# Refining a minibinder against TsaE

The target was the tRNA threonylcarbamoyladenosine biosynthesis protein TsaE from Actinomycetota.

Target sequence: MNAARQRDVVVVPTAERMRDFGARLGALLRPGDLLVLSGPLGAGKTVLTQGIAAGLGVRETVTSPTFVLARIYPDGRIPLVHVDAYRLGGVTEVDDLDLDADAETSVTVVEWGAGLVEGLAQDHLEIMLTRPTADEAGETRTVRLVATGPNWARRLRELAEG

Starting minibinder: GEEELRRAFEEFKRFIKREIESIDGFKAELERKGGVAEVRVRYYPEGSDEPINVSREKMLVRDLAKYPYEKLEYLLEKIRKVQ

Computed backbone of the complex, before any changes:
């Protein structure tokens, strides 16, 4: 198979820098992109998503969609579908979200989606947020990026360099 | 089962459309796929055929049966931001 996997690690010292990183990522997104965010509670998934939305030009405040499962923000450069899969019981409920209906024309960001949503797109970017052991008391996070598919190689280099 | 999901969805749809469409210019459109409902609210300004998208949400059908007033209040909050 031609599923090219590419990996980069970025150290992000503050919530502000996480939002900035998200905005840089958002500026690189294309219709059909799937982003899968993982990491424990408080790791910065929603802060990163707020940055991504800003980079897409979404003007509405982005909040966690846990209360409603998914929210569609249509007003940016590309529509943003923001999903929180934490309450989903498995693949059947993921199928019921019908994310395929908007997939080709939108950017889809799924919090807690690891193992559930990767089949929605040929290419996807997994973003894993962790706190480094040596800096457990600080705001510092490690952002691990794992791309599947051919369309992320150049974009990952650009993200890592900036 | 499917019949319980369908019944819960149709009751919620009737409730939400009645409450939201009583507000001048607002319409609610709801669709179901299995255990998930998509709820869309639009505003139609006078003199325009072009609606304004107020919100587009996906919700668990089981939550619609348990918390119909909480879901309505959530949608009303979005409506207030347009008014």
């Amino acid at each position: 198979m031609n599923a090219a996997r590419q990996r980069d690690v970025v150290v992000v010292p503050t919530a502000e820098r996480m939002r900035d990183f998200g905005a840089r990522l958002g500026a690189l997104l294309r219709p059909g992109d799937l982003l899968v965010l993982s990491g424990p509670l408080g790791a910065g998934k929603t802060v990163l998503t707020q940055g991504i939305a800003a980079g897409l030009g979404v003007r509405e405040t982005v909040t966690s969609p846990t209360f409603v499962l998914a929210r569609i923000y249509p007003d940016g450069r590309i529509p943003l579908v923001h999903v929180d899969a934490y309450r989903l019981g498995g693949v059947t409920e993921v199928d019921d979200l019908d994310l395929d209906a908007d997939a080709e024309t939108s950017v889809t960001v799924v919090e807690w989606g690891a193992g559930l949503v990767e089949g929605l797109a040929q290419d996807h970017l997994e973003i894993m947020l962790t706190r480094p052991t040596a800096d457990e008391a600080g705001e510092t996070r490690t952002v691990r990026l794992v791309a599947t598919g051919p369309n992320w190689a150049r974009r990952l280099r650009e993200l890592a360099e900036g | 089962g499917e019949e319980e999901l369908r019944r819960a969805f149709e009751e919620f749809k009737r409730f939400i459309k009645r409450e939201i469409e009583s507000i001048d210019g607002f319409k609610a459109e709801l669709e179901r796929k299995g255990g998930v409902a998509e709820v869309r609210v639009r505003y139609y300004p006078e003199g325009s055929d072009e609606p304004i998208n107020v919100s587009r949400e996906k919700m668990l059908v089981r939550d619609l049966a348990k918390y119909p007033y909480e879901k309505l209040e959530y949608l009303l909050e979005k409506i207030r931001k347009v008014q």

Nothing here rests on a binding measurement; every structure and outcome is a prediction.

## Round 1: K71F

The binder's K71, in helix 2, lay against target F67 and hydrogen-bonded to its backbone. Phenylalanine here was predicted to be neutral, so the starting design remained the incumbent, the best design so far and the base for the next mutation. F71 made no lasting contact with the target, suggesting that the lysine's interactions were dispensable.

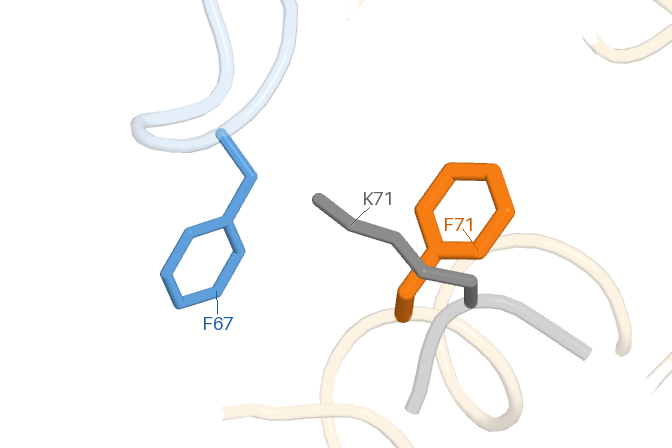
K71F beside target F67, with the old side chain in gray, the new one in orange and the target in blue. Each close-up shows one of several predicted models, with close polar atoms joined by dashes; only those that persist from model to model count as bonds in the text.

## Round 2: R56L

In strand 3, binder R56 paired backbones with target I72, leaned on that residue and formed a salt bridge with target D102. The leucine variant came out far behind in the prediction and was dropped. It could not be placed reliably on the target, so the contacts offered no explanation.

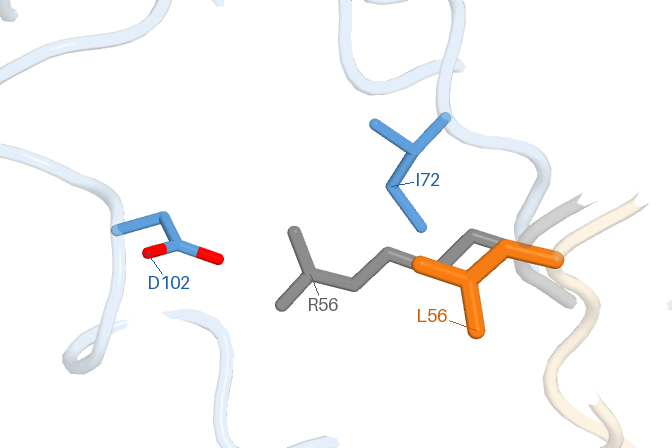
R56L with target I72 and D102.

## Round 3: G34R and R56L

This round combined R56L with arginine at binder G34, a loop residue that grazed target D96. The pair was predicted to be highly damaging. Again no dependable binding pose emerged: a positive charge added in the loop did not rescue the leucine variant.

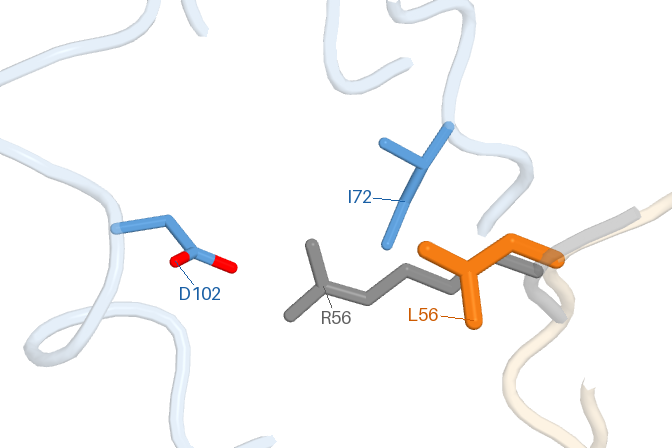
R56L, one of the two mutations, near target I72 and D102.

## Round 4: V36L and K58Q

Binder V36, in strand 2, rested on target D96 and L97. Binder K58, in strand 3, contacted target A70, I72 and L97, with hydrogen bonds to the backbones of A70 and L97. Mutating both was predicted to diminish binding, and the pose became uncertain. Crowding by leucine or loss of the lysine's reach might have disturbed the fit around target L97, but neither mutation was tested alone.

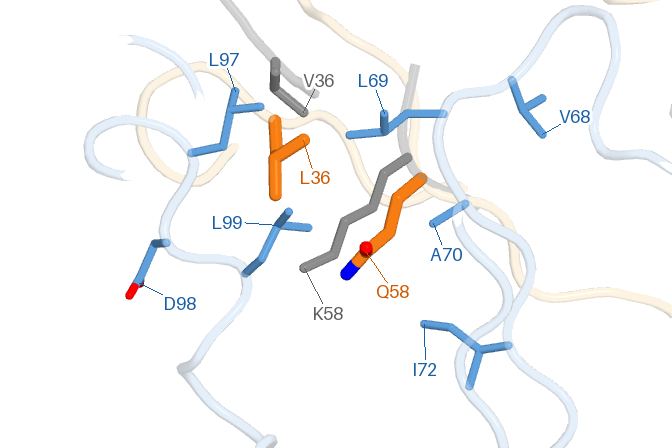
V36L and K58Q beside target V68 to A70, I72 and L97 to L99.

## Round 5: K33L and G34L

From strand 1, binder K33 hydrogen-bonded to the backbone of target D95, lay along D96 and D98, and formed a salt bridge with D98. Its neighbor G34 just reached target D96. Leucines at both positions were predicted to be strongly deleterious, leaving no trustworthy pose. Hydrophobic side chains probably suited this acidic patch poorly, although losing glycine could also have strained the loop.

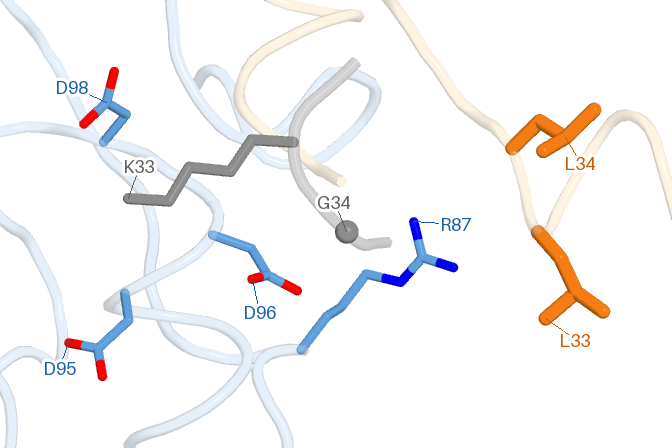
K33L and G34L laid onto the earlier design's pose, with target R87, D95, D96 and D98.

## Round 6: E57D

Binder E57, in strand 3, touched target V68 and R71 and paired with the arginine's charge. Shortening it to aspartate was predicted to be tolerated, without displacing the incumbent. D57 no longer lay against target R71 but kept the salt bridge and the V68 contact, so either acid seemed long enough.

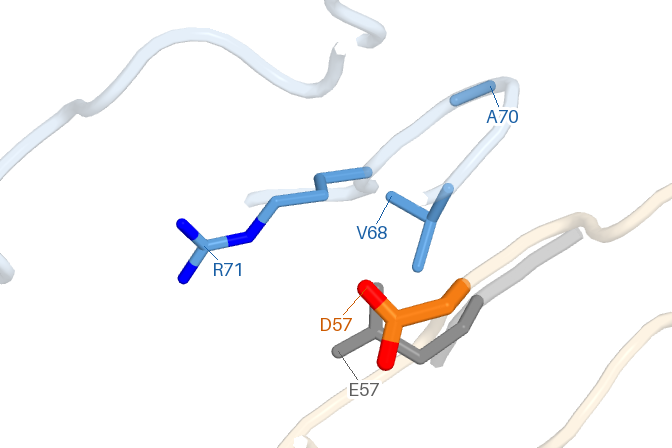
E57D among target V68, A70 and R71.

## Round 7: R56P and Y74H

Proline replaced binder R56, the partner of target I72 and D102, while histidine replaced Y74, which rested on target F67 and V68 from helix 2. The variant came out level in the prediction and was not kept.

P56 retained a backbone hydrogen bond to target I72, presumably through its carbonyl, since proline has no amide hydrogen. H74 touched target P65, F67 and V68 and hydrogen-bonded to R71. Either the arginine side chain was expendable or new contacts made up for it.

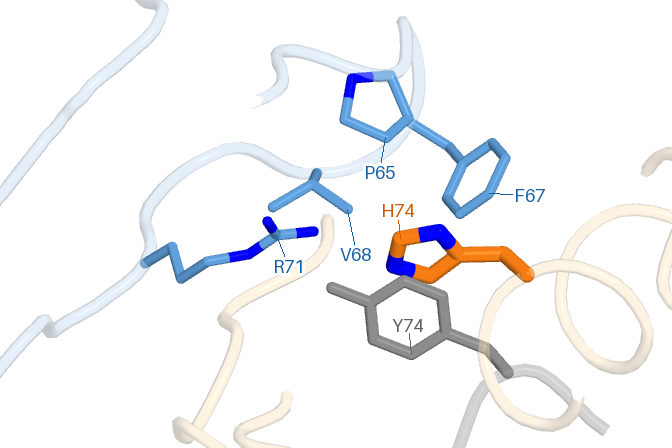
Y74H with target P65, F67, V68 and R71.

## Round 8: N53L

Binder N53, in strand 3, had no persistent contact with the target. Leucine was predicted to boost binding greatly, and this variant became the incumbent.

L53 itself only brushed target P74. Elsewhere, binder M59 shifted from target V68 to F67, and binder Y74 gained a contact with target P65 and a hydrogen bond to R71. So light a touch hardly explained the gain. Leucine generally suits a β-strand better than asparagine does, and it may have steadied the strand that paired with the target.

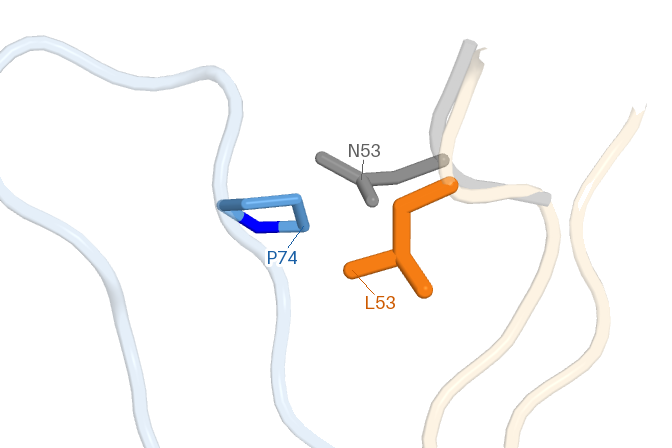
N53L next to target P74.

## Round 9: G35V

The binder's loop residue G35 hydrogen-bonded to target D96 through its backbone. Valine was predicted to be neutral, and the incumbent stood. V35 preserved that bond and nestled against target E93 and D96, while binder R62 lost its salt bridge to E93. The gains and losses may have cancelled.

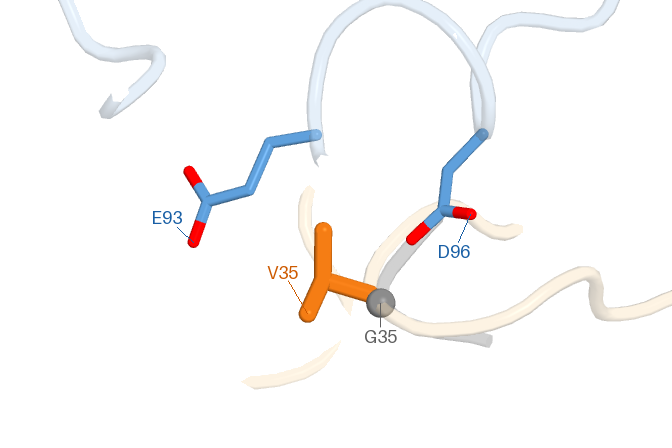
G35V with target E93 and D96.

## Round 10: R56G

Glycine removed the side chain that binder R56 extended to target I72 and D102. The mutation was predicted to be tolerated, though it was not adopted. The backbone bond to target I72 survived, and binder R40 took over the salt bridge with D102. Together with the proline result, this suggested that losing the arginine's charge was not enough to explain round 2.

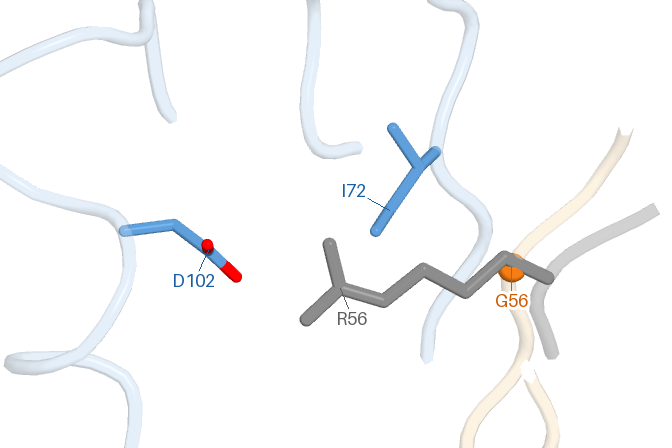
R56G beside target I72 and D102.

## Round 11: R56Y and K78Q

Tyrosine at binder position 56 was paired with glutamine at K78, a helix 2 residue that formed a salt bridge with target E60 and sat against the like-charged target R71. This variant came out far behind in the prediction.

Y56 kept both the backbone bond and the packing with target I72, and Q78 hydrogen-bonded to target R71. Both original salt bridges were gone, which may have mattered, but the cost could not be assigned to either mutation.

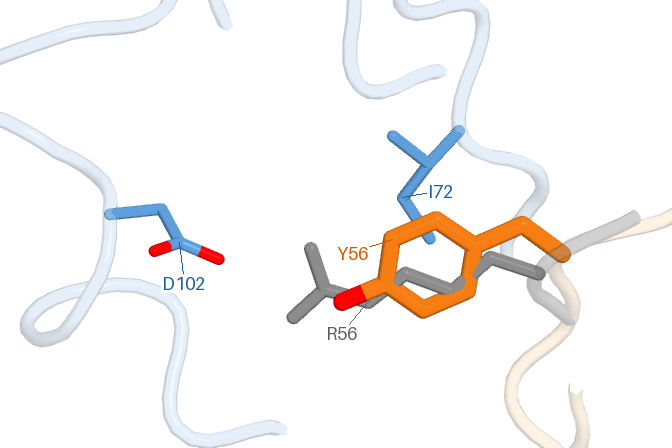
R56Y with target I72 and D102.

## Round 12: L60F and K78Q

Binder L60, in strand 3, lay against target L69 and R87. It became phenylalanine, while K78Q again changed the lysine beside target E60 and R71. The combination was predicted to be highly advantageous, and both mutations joined N53L in the incumbent.

F60 kept the leucine's partners and also reached target L88 and E93, whereas Q78 only skimmed target E60. The larger ring plausibly filled this surface better, but L60F was never tested alone. K78Q had now appeared in both a large loss and a large gain, leaving its own effect unresolved.

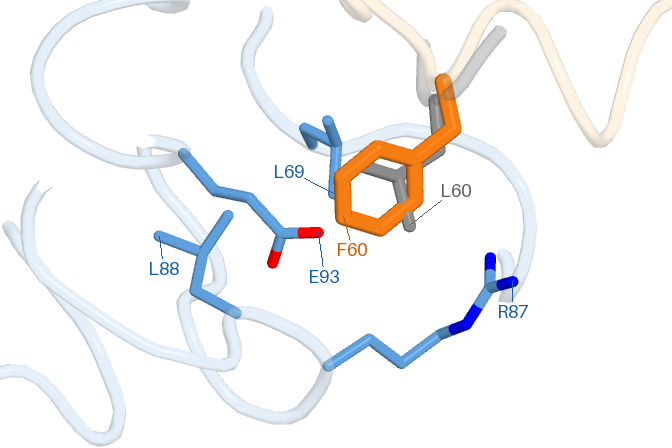
L60F among target L69, R87, L88 and E93.

## Round 13: K33R and M59A

Arginine replaced binder K33 at the target's D95, D96 and D98 patch, and alanine replaced strand 3 residue M59, which rested on target F67. Together they were predicted to be deleterious. R33 reproduced the lysine's interactions, but A59 made only glancing contact with target F67 and L69. Lost methionine packing seemed the likelier cause, though the mutations were not separated.

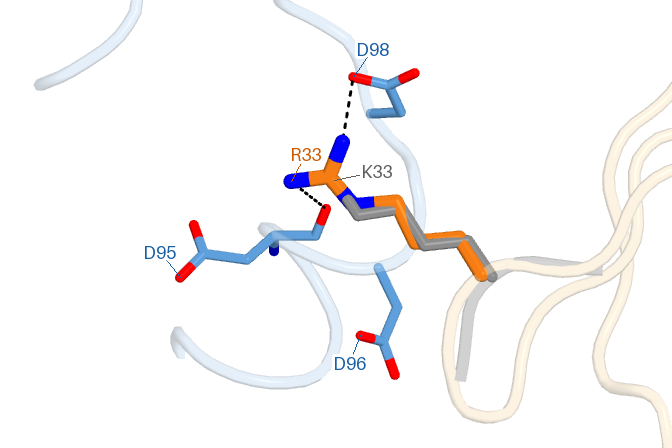
K33R facing target D95, D96 and D98.

## Round 14: K66E

Binder K66, in helix 2, had no regular partner on the target. Reversing its charge was predicted to diminish binding sharply. E66 found no partner either, and binder M59 lost its contact with target F67. The contacts did not account for so large a drop; longer-range repulsion from the target's acidic residues was one possibility.

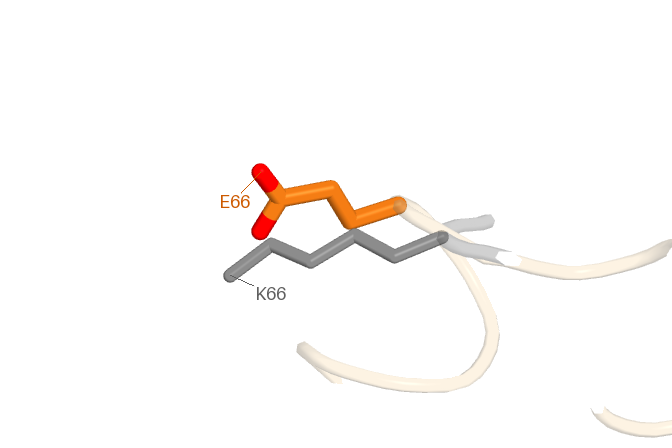
K66E, with no target residue close enough to be drawn.

## Round 15: E38D and P68A

Neither binder E38, in strand 2, nor P68, in helix 2, consistently touched the target. The double mutant came out ahead in the prediction and became the incumbent. Both new residues stayed off the interface, but binder Y67 gained a contact with target F67. Replacing the adjacent proline may have let the helix settle differently, although E38D could also have contributed.

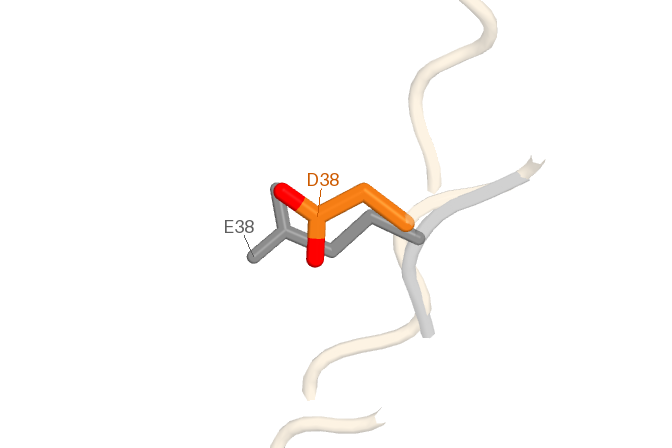
E38D, with no target residue near enough to show.

## Round 16: E11D and G35V

Binder E11, in helix 1 and without a stable target contact, became aspartate, and valine again replaced G35, whose backbone bonded to target D96. The pair was predicted to be neutral and was set aside. D11 remained uninvolved, while V35 kept the bond and added packing on D96. As in round 9, extra contact here brought no evident benefit.

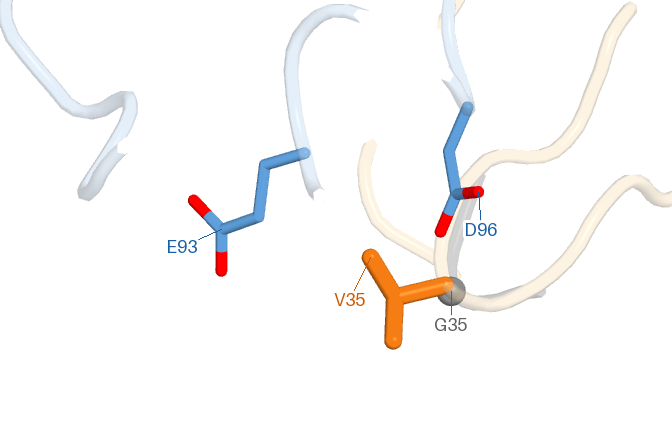
G35V near target E93 and D96.

## Round 17: E50K and L76K

Lysines replaced binder E50, in a loop, and L76, in helix 2, neither of which had a lasting hold on the target. They were predicted to be tolerated, leaving the incumbent unchanged. Neither lysine engaged the target, suggesting that simply making the binder more positive was not enough to help.

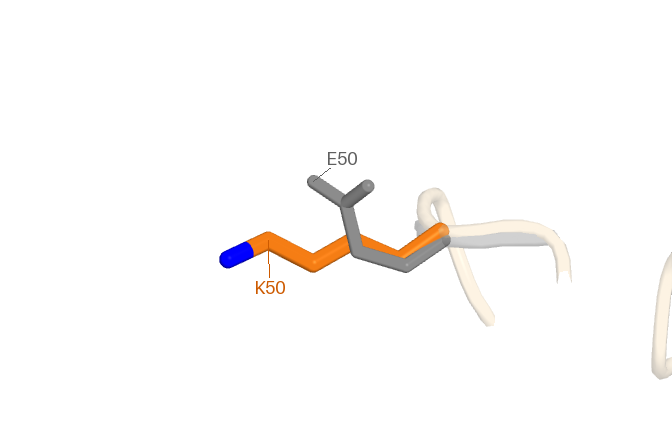
E50K, with no target residue within drawing range.

## The resulting design

The best design was the round 15 variant, carrying E38D, N53L, L60F, P68A and K78Q. It came out far ahead of the starting minibinder in the prediction, with a confidently modelled interface.

Final sequence: GEEELRRAFEEFKRFIKREIESIDGFKAELERKGGVADVRVRYYPEGSDEPILVSREKMFVRDLAKYAYEKLEYLLEQIRKVQ

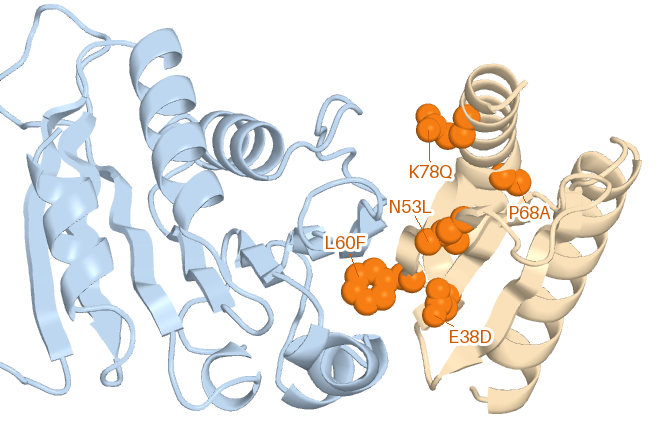
The final complex, with the target in pale blue, the binder in pale orange and the side chains that differ from the start as orange spheres.

## What TsaE wants from a binder

The predictions favored an interface built on binder strand 3, with positions 56 and 58 pairing backbones with target L69, A70 and I72. Along that strand they preferred hydrophobic side chains: leucine at 53 by target P74 and, judging from double mutants, methionine at 59 on target F67 and phenylalanine at 60 against target L69, R87, L88 and E93. Either acid at binder position 57 served for target R71.

Around the strand, the favored design matched charges, with binder K33, R62 and D63 meeting target D98, E93 and R87, respectively. It retained binder V36 and K58 against target L97, and it benefited from D38 and A68 as a pair, though neither contacted the target steadily.

The predictions argued against leucines at binder positions 33 and 34 together, V36L with K58Q, K33R with M59A, and glutamate at 66. Position 56 followed no simple rule: glycine was tolerated, as was proline alongside Y74H, while leucine fared badly, as did tyrosine alongside K78Q. No replacement came out ahead, so the predictions gave no reason to give up the arginine.